# Mutating a nanobody against the ATP synthase epsilon chain

The target is the ATP synthase epsilon chain from Clostridium tepidiprofundi.

Target sequence: MGKMDISVLTPQSTFYSGEISKLFVTDINGSLGILPNHSPLITVLIPSTVRFVSSDGGEKEFSISQGILKVINNKIVILCDECKWKSEP

Starting nanobody, numbered sequentially along the chain: QVQLQESGGGLVQAGGSLRLTCALSERIDSRYFLGWFRQPPGKEREFVASLLVSSGSTHYTDSVKGRFTISRDNAENTLYLQMNSLKTEDTAVYYCAAIRLDLDEVYGFERYWGQGTQVTVSS

This is the structural model for those sequences.
């Protein structure tokens, strides 16, 4: 199974860093799913929930107020100003 | 190697205003995600305001909404923070910060910080 490395960064610090298999975001054009070997992409993320599946199979969600997504060579960078983890019920 | 340098801090009475300036050593363009952070005495550094240059979108922490305005001037390579109706709890070292996308390669971005400028609000 292919895997991707993600870094979620703010100007101040690293919010999350890890290995994931799936990423779901919302950009100005709608919802996007990112899987391994996705073509290169840079896009602007709108206020939304970001969801990903970690390599151990767990799903995690966090909210962002705005950001930038960059995907190249199975490396993912999300730049955001504020990020907050969401609780599961 | 982008250099960020803050200025405009100082001593001001509550209710007053200050404008902080952050000079960047290169042109501000759509590659940049810019922000202001502050570190109050004895506390951790906290987010104040941000500007996503590509969209022009701004965001503010709740405690400064309506009082602070982030803006920029491309001709001067300068980021501003206009601070109005200052309160004693706004006392902090204020830092300018930037993330720049590197369009050439895989890692794709660089993070930069200024050295900080002191703002002291007295009652």
């Amino acid at each position: 199974m292919g895997k991707m490395d993600i870094s979620v960064l703010t100007p101040q610090s690293t919010f999350y860093s890890g290995e994931i298999s799936k990423l779901f975001v919302t950009d100005i054009n709608g919802s996007l799913g990112i899987l391994p070997n996705h073509s290169p992409l840079i896009t602007v993320l709108i206020p939304s929930t970001v969801r990903f599946v970690s390599s151990d199979g767990g799903e995690k969600e966090f909210s962002i107020s705005q950001g930038i997504l960059k995907v190249i060579n199975n490396k993912i960078v999300i730049l955001c100003d504020e990020c907050k983890w969401k609780s599961e019920p | 190697q982008v250099q960020l340098q803050e200025s405009g801090g100082g001593l001001v009475q509550a209710g007053g205003s200050l404008r902080l300036t952050c000079a960047l050593s290169e042109r501000i363009d759509s590659r940049y995600f810019l922000g202001w952070f502050r570190q109050p005495p004895g506390k951790e550094r906290e987010f104040v305001a941000s500007l996503l240059v590509s969209s022009g979108s701004t965001h503010y922490t709740d405690s400064v909404k309506g009082r602070f305005t982030i803006s920029r001037d491309n001709a001067e390579n300068t980021l501003y923070l206009q601070m109005n109706s200052l309160k004693t709890e706004d006392t902090a070292v204020y830092y300018c910060a930037a993330i720049r996308l590197d369009l050439d390669e895989v890692y794709g971005f660089e993070r930069y910080w200024g050295q900080g400028t002191q703002v002291t609000v007295s009652s």

All structures and binding effects here are computed, and only experiments could confirm them.

## Y32L

The first variant replaces Y32 in the nanobody's CDR1, a tyrosine with no lasting contact with the target. The mutation is predicted to be harmful, leaving the nanobody without a reliable docked position. Contacts with the target don't explain this, though the ring may help shape the loop. The starting sequence remains the working design.

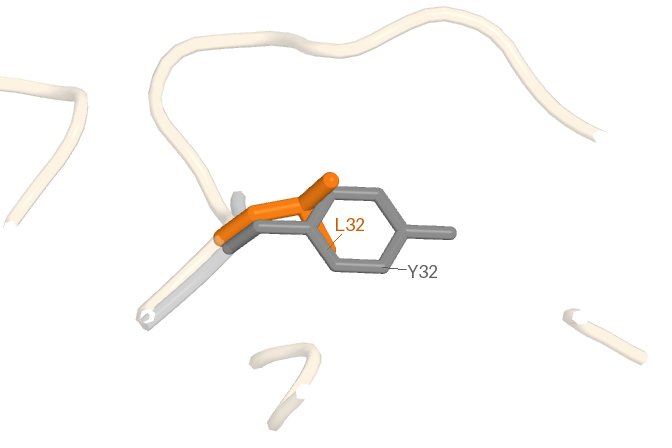
Y32L with no target residue near enough to draw, in close-up colours of gray for the old side chain, orange for the new and blue for the target. The close-ups each come from a single predicted structure, whose polar contacts are dashed; the text counts only contacts that most of the models share.

## I99T and F109N

In CDR3, I99 rests against the target's P11 and L79, while F109 lies against its L9 and L79. Making both smaller and polar is predicted to be harmful, and the pair is dropped. No convincing complex emerges. Threonine and asparagine probably cover this hydrophobic patch poorly, although either mutation could be responsible.

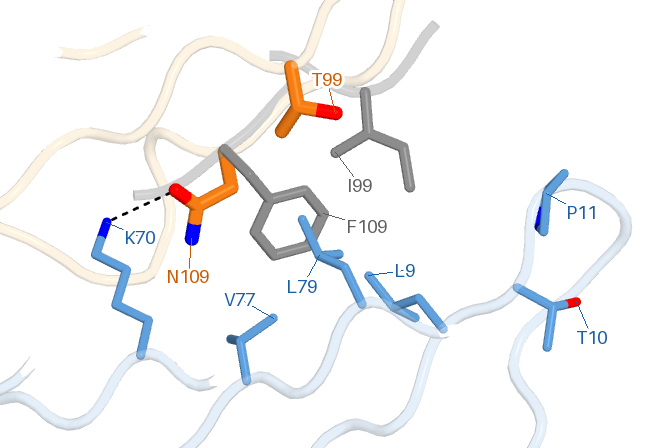
I99T and F109N beside target residues L9, T10, P11, K70, V77 and L79.

## V106I

V106, also in CDR3, leans on the target's K75. Adding a carbon to make isoleucine is predicted to be harmless but brings no gain, so valine stays. The new side chain has no consistent partner on the target, which suggests that the original contact contributes little.

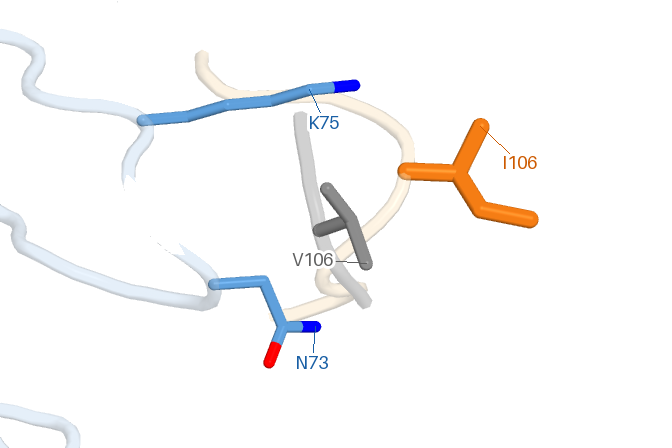
V106I near the target's N73 and K75.

## R111W

Toward the end of CDR3, R111 sits against the target's P11 and hydrogen bonds to the backbone of T10 and P11 in the same loop. Tryptophan here is predicted to be harmful and is not kept. The model cannot place this variant with confidence. A likely reason is that a rigid indole cannot reproduce the way arginine reaches out and donates hydrogen bonds to backbone carbonyls.

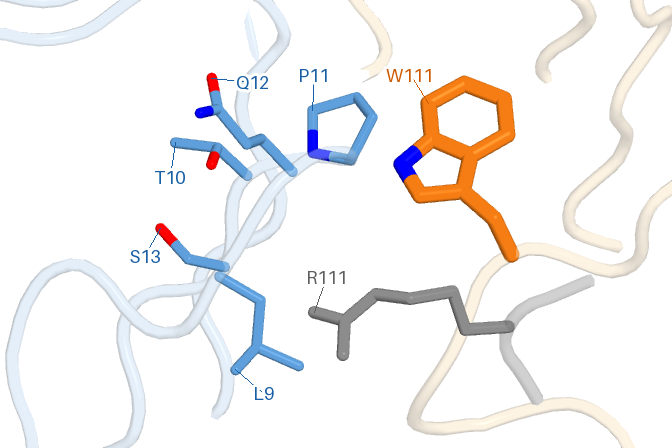
R111W alongside target residues L9, T10, P11, Q12 and S13.

## L52N and R111Y

L52 in CDR2 touches the target's V44 and I68. This variant turns it into asparagine and also puts tyrosine in place of R111, the residue bonded to the target's T10 and P11. The combination is predicted to be harmful, with no dependable binding arrangement, and is discarded. It puts a polar amide against hydrophobic side chains and removes arginine's hydrogen bonds, and the two costs cannot be separated here.

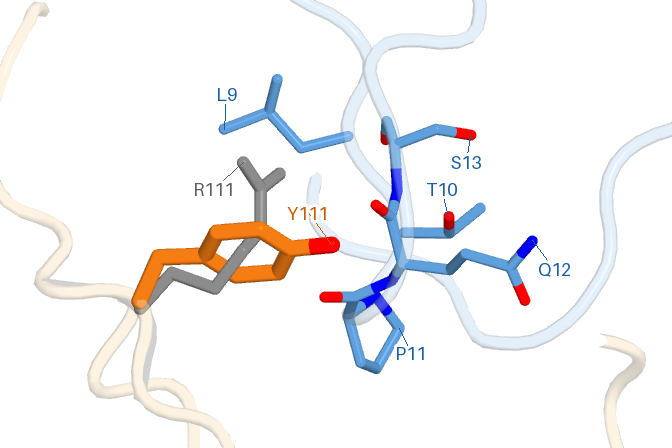
R111Y laid onto the earlier design's pose, with target residues L9 through S13.

## S57A and R111M

The CDR2 residue S57 hydrogen bonds to the target's Q66. It becomes alanine, while R111 at the target's P11 loop becomes methionine. Together they are predicted to be harmful, and neither is retained. The docking turns uncertain, plausibly because neither new side chain can donate a hydrogen bond, even though methionine is long and flexible like arginine. The effect of S57A alone remains unknown.

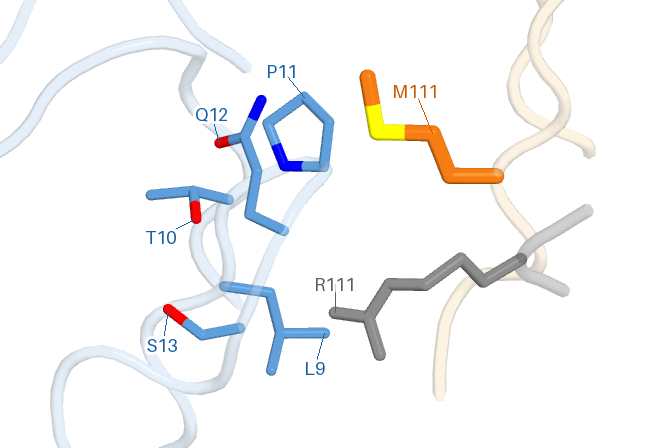
R111M next to target residues L9 through S13.

## F33T

F33 in CDR1 spreads its ring across the target's Q66, L79, C80 and D81. Shrinking it to threonine is predicted to be harmful, so phenylalanine remains. The variant has no well-defined place on the target, perhaps because a short, branched side chain leaves a gap in the middle of the interface.

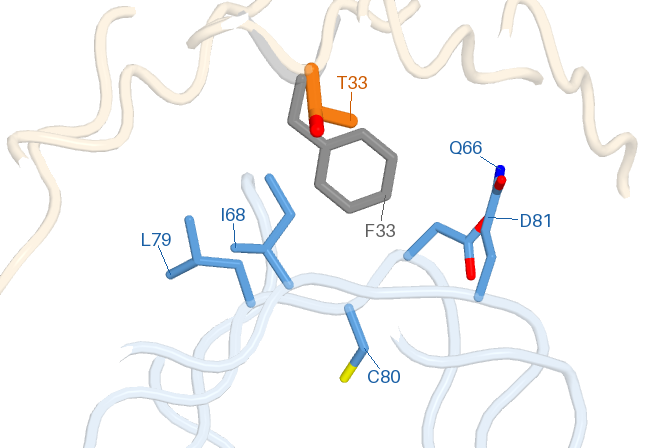
F33T laid onto the earlier design's pose, with the target's Q66, I68, L79, C80 and D81.

## R111Y

Now tyrosine alone replaces R111 and its contacts with the target's T10 and P11. This too is predicted to be harmful and is rejected. The complex is again poorly defined, so R111Y causes trouble without L52N. Every replacement tried here lacks the guanidinium group, which points to arginine's backbone hydrogen bonds, and possibly its charge, as the features that matter.

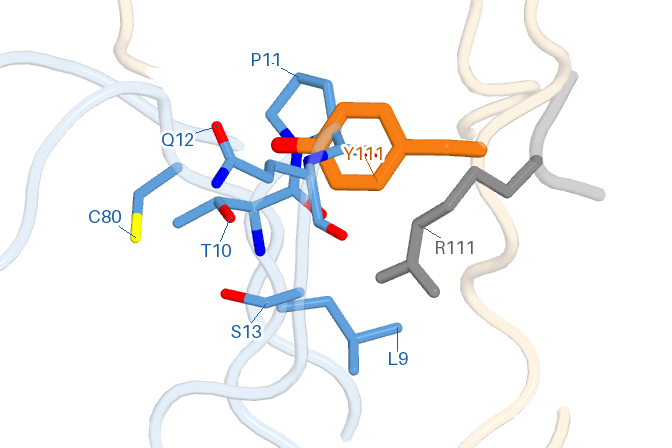
R111Y laid onto the earlier design's pose, among target residues L9 through S13 and C80.

## Y107R

Y107 in CDR3 only grazes the target's K70 and V77. Arginine is predicted to be harmless here, with no advantage that would change the working design. It forms no persistent contact, so the position probably faces enough solvent to tolerate a charge.

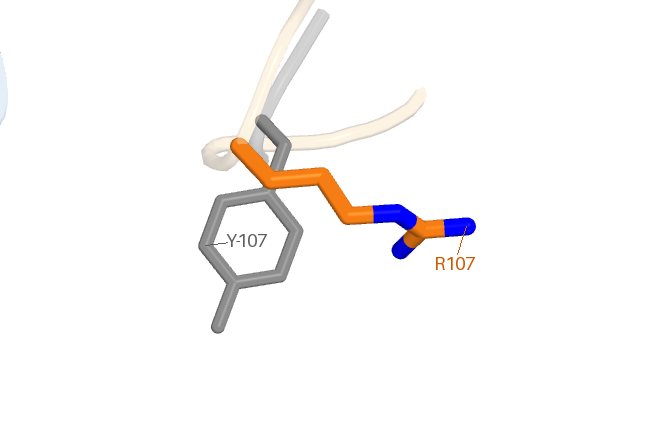
Y107R, with no target residue close enough to draw.

## F33Y and F109Y

This variant adds a hydroxyl to each of two rings: F33, which covers the target's Q66, L79, C80 and D81, and F109, which meets its L9 and L79. The pair is predicted to be helpful, and both mutations enter the working design.

Y33 now touches the target's P11, L79 and D81 and forms a hydrogen bond to D81. Y109 lies against the target's L9 and V77. Tyrosine seems to suit the border between hydrophobic and polar surface, keeping a broad ring while adding a hydrogen-bonding group. The new bond is an appealing explanation, but neither mutation is tested alone.

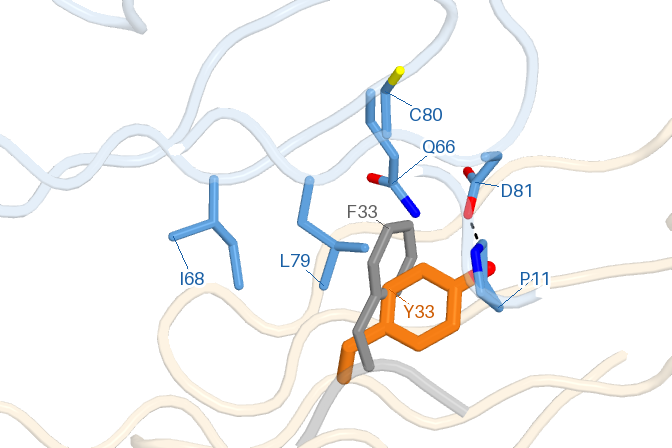
F33Y with the target's P11, Q66, I68, L79, C80 and D81.

## H59Q and Y107S

In the working design, H59 of CDR2 contacts the target's S65, Q66 and D81, and Y107 just brushes its K70. Swapping them for glutamine and serine is predicted to be harmful, and both are left behind. Q59 retains only the target's Q66, while S107 makes glancing contact with its K70, K75 and V77. Since position 107 tolerates arginine, the loss of the flat ring at 59 is the likelier cause, though that is unproven.

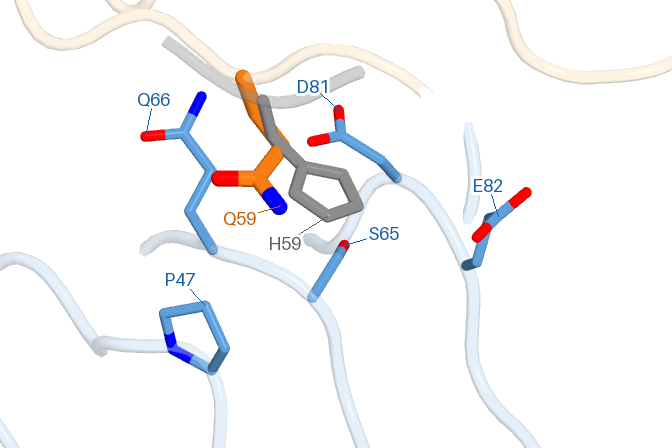
H59Q near target residues P47, S65, Q66, D81 and E82.

## I99H and Y109T

I99 still sits against the target's P11 and L79, and Y109 against its L9 and V77. Histidine and threonine in their places are predicted to be very harmful, so the working design is unchanged. No credible bound structure results. As with I99T and F109N, one or both mutations probably leave this nonpolar surface with a partner that is too polar or too small.

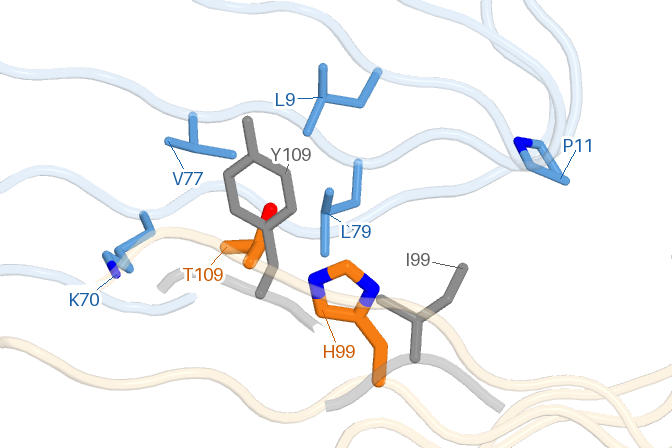
I99H and Y109T beside the target's L9, P11, K70, V77 and L79.

## L52S

L52 now nestles among the target's V44, Q66 and I68. Cutting it back to serine is predicted to be severely harmful, and leucine stays. The model loses track of where the nanobody sits. With no accompanying mutation, this is good evidence that position 52 needs a hydrophobic side chain large enough to reach the target's V44 and I68.

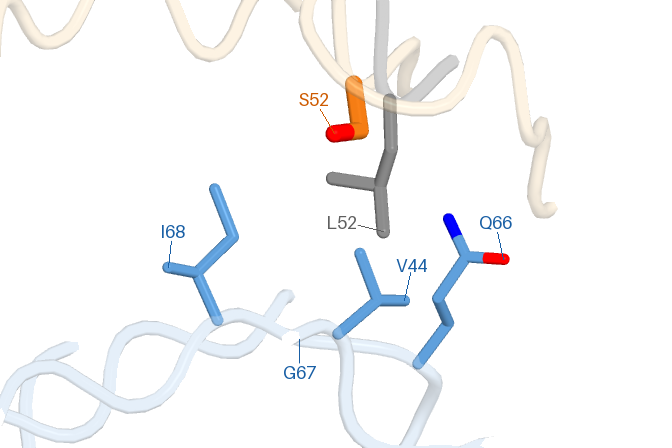
L52S facing target residues V44, Q66, G67 and I68.

## H59Y

Here H59, which touches the target's S65, Q66 and D81, becomes tyrosine. The larger ring is predicted to be helpful and joins the working design. Y59 keeps the target's S65 and Q66, gives up D81 and reaches P47. Aromatic rings often fit well against proline, and that extra reach may account for the gain. It would also fit the poorer showing of the glutamine variant.

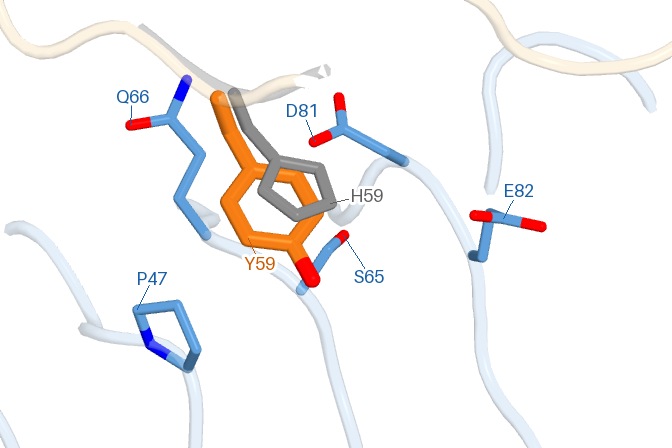
H59Y with the target's P47, S65, Q66, D81 and E82.

## L51V and V106A

L51 in CDR2 has only a faint contact with the target's Q66, while V106 touches its I72 and K75. Trimming both is predicted to be harmless, but with no improvement they are not carried forward. V51 stays just as marginal, A106 keeps only the target's K75, and the neighbouring nanobody residue Y107 gains a hydrogen bond to the backbone of target D5. Side-chain size seems to matter little here, although the new bond could mask a small loss.

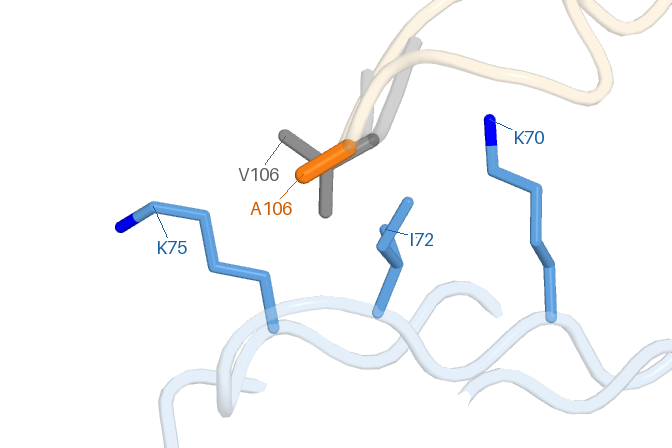
V106A near the target's K70, I72 and K75.

## I99F

This variant puts phenylalanine at position 99, where isoleucine contacts the target's P11 and L79. In the current working design, the mutation is predicted to be strongly harmful and is set aside. It yields no trustworthy complex. Phenylalanine is hydrophobic too, so the difficulty may lie in fitting its ring among the present neighbours.

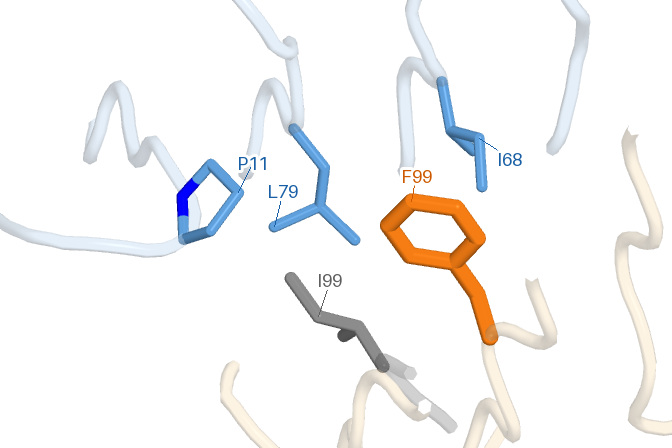
I99F beside target residues P11, I68 and L79.

## L52I and L101Y

L52 lies against the target's V44, Q66 and I68, and L101 in CDR3 meets I68 as well. Changing them to isoleucine and tyrosine is predicted to be helpful, making this variant the working design.

I52 preserves the leucine's contacts and adds the target's G67, while Y101 extends beyond the target's I68 to I42. The nanobody's V106 also picks up target residues K70, I76 and V77, suggesting that CDR3 settles closer. Fuller coverage of the hydrophobic surface is a plausible reason, but the credit belongs to the pair.

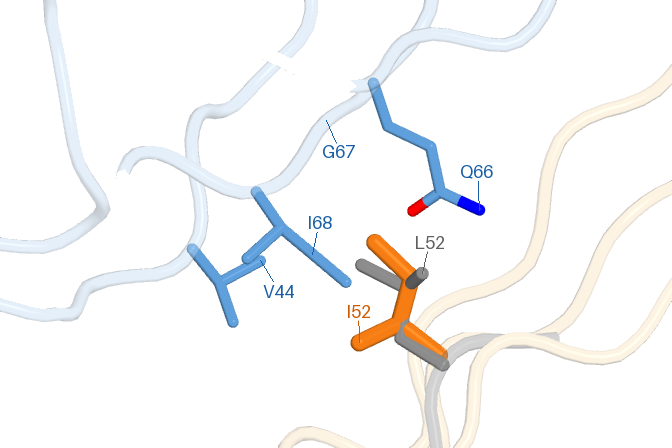
L52I among the target's V44, Q66, G67 and I68.

## I99F alongside I52 and Y101

I99 still touches the target's P11 and L79, and phenylalanine is tried again with I52 and Y101 in place. This time it is predicted to be helpful, and F99 goes into the working design.

The ring keeps both contacts and adds the target's L9 and T10. Meanwhile, the nanobody's Y33 leaves target P11, moves against Q66 and G67, and hydrogen bonds to the Q66 backbone. Only L52I and L101Y distinguish the two attempts, so one or both may let the interface shift to accommodate the ring. A mutation's predicted effect can reverse when other positions change.

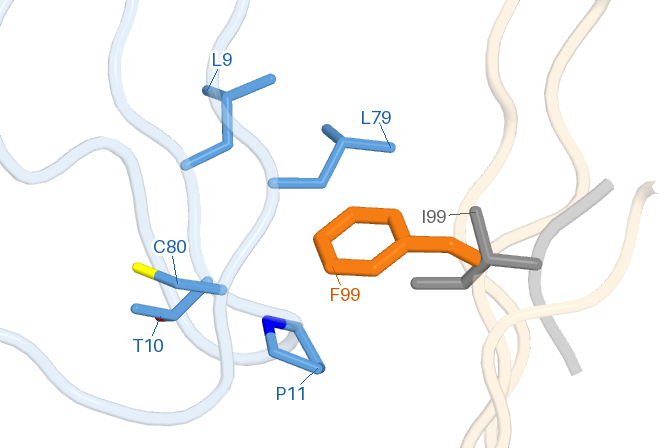
I99F with target residues L9, T10, P11, L79 and C80.

## Y101R

Y101 now covers the target's I42, I68 and L79. Arginine in its place is predicted to be very harmful and is not adopted. The binding arrangement becomes uncertain, probably because a charged group is poorly suited to these hydrophobic side chains. The nearby target residue K70 could add repulsion.

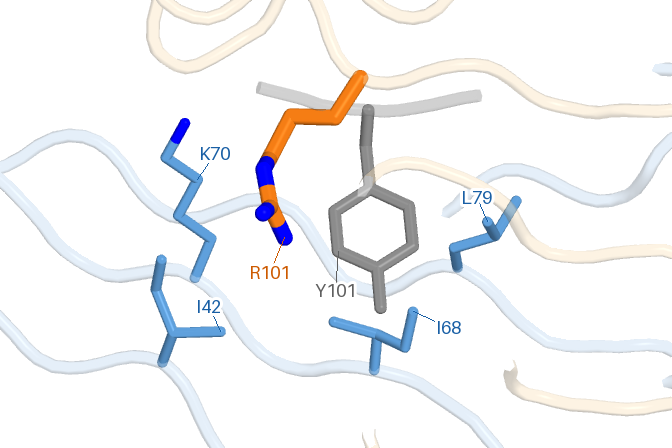
Y101R near the target's I42, I68, K70 and L79.

## The resulting design

The best design carries F33Y, L52I, H59Y, I99F, L101Y and F109Y. It is predicted to bind far better than the starting nanobody, and its interface is modelled with confidence.

Final sequence: QVQLQESGGGLVQAGGSLRLTCALSERIDSRYYLGWFRQPPGKEREFVASLIVSSGSTYYTDSVKGRFTISRDNAENTLYLQMNSLKTEDTAVYYCAAFRYDLDEVYGYERYWGQGTQVTVSS

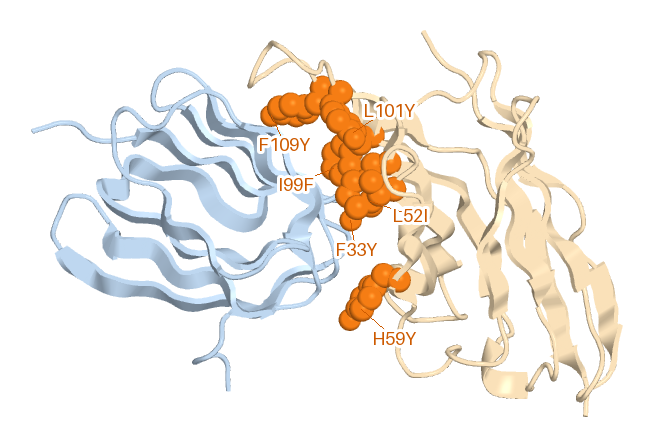
The final complex, with the target in pale blue, the nanobody in pale orange and the side chains that differ from the start as orange spheres.

## What this target wants from a binder

The predictions favor broad hydrophobic coverage of the target's L9, P11, I42, V44, I68, V77 and L79. The nanobody supplies it with aromatic rings at 99, 101 and 109 and a branched aliphatic side chain at 52. Phenylalanine at 99 is favored only in the design that already has I52 and Y101.

On the more polar side, the predictions favor tyrosine at 33, which hydrogen bonds to the target's Q66 and D81, and at 59, which reaches its P47. They also favor keeping R111 to bond with the backbone around target P11, and Y32 for reasons the contacts don't show. The nanobody's framework residues F37, R45, F47 and W113 and its CDR3 backbone bonds to target K70 also contribute to the modelled interface, though they are not directly tested.

Positions 51, 106 and 107 appear more forgiving. The changes to avoid, by these predictions, are small polar side chains at 33 or 52, polar replacements at 99 and 109 together, a positive charge at 101, and the loss of arginine at 111.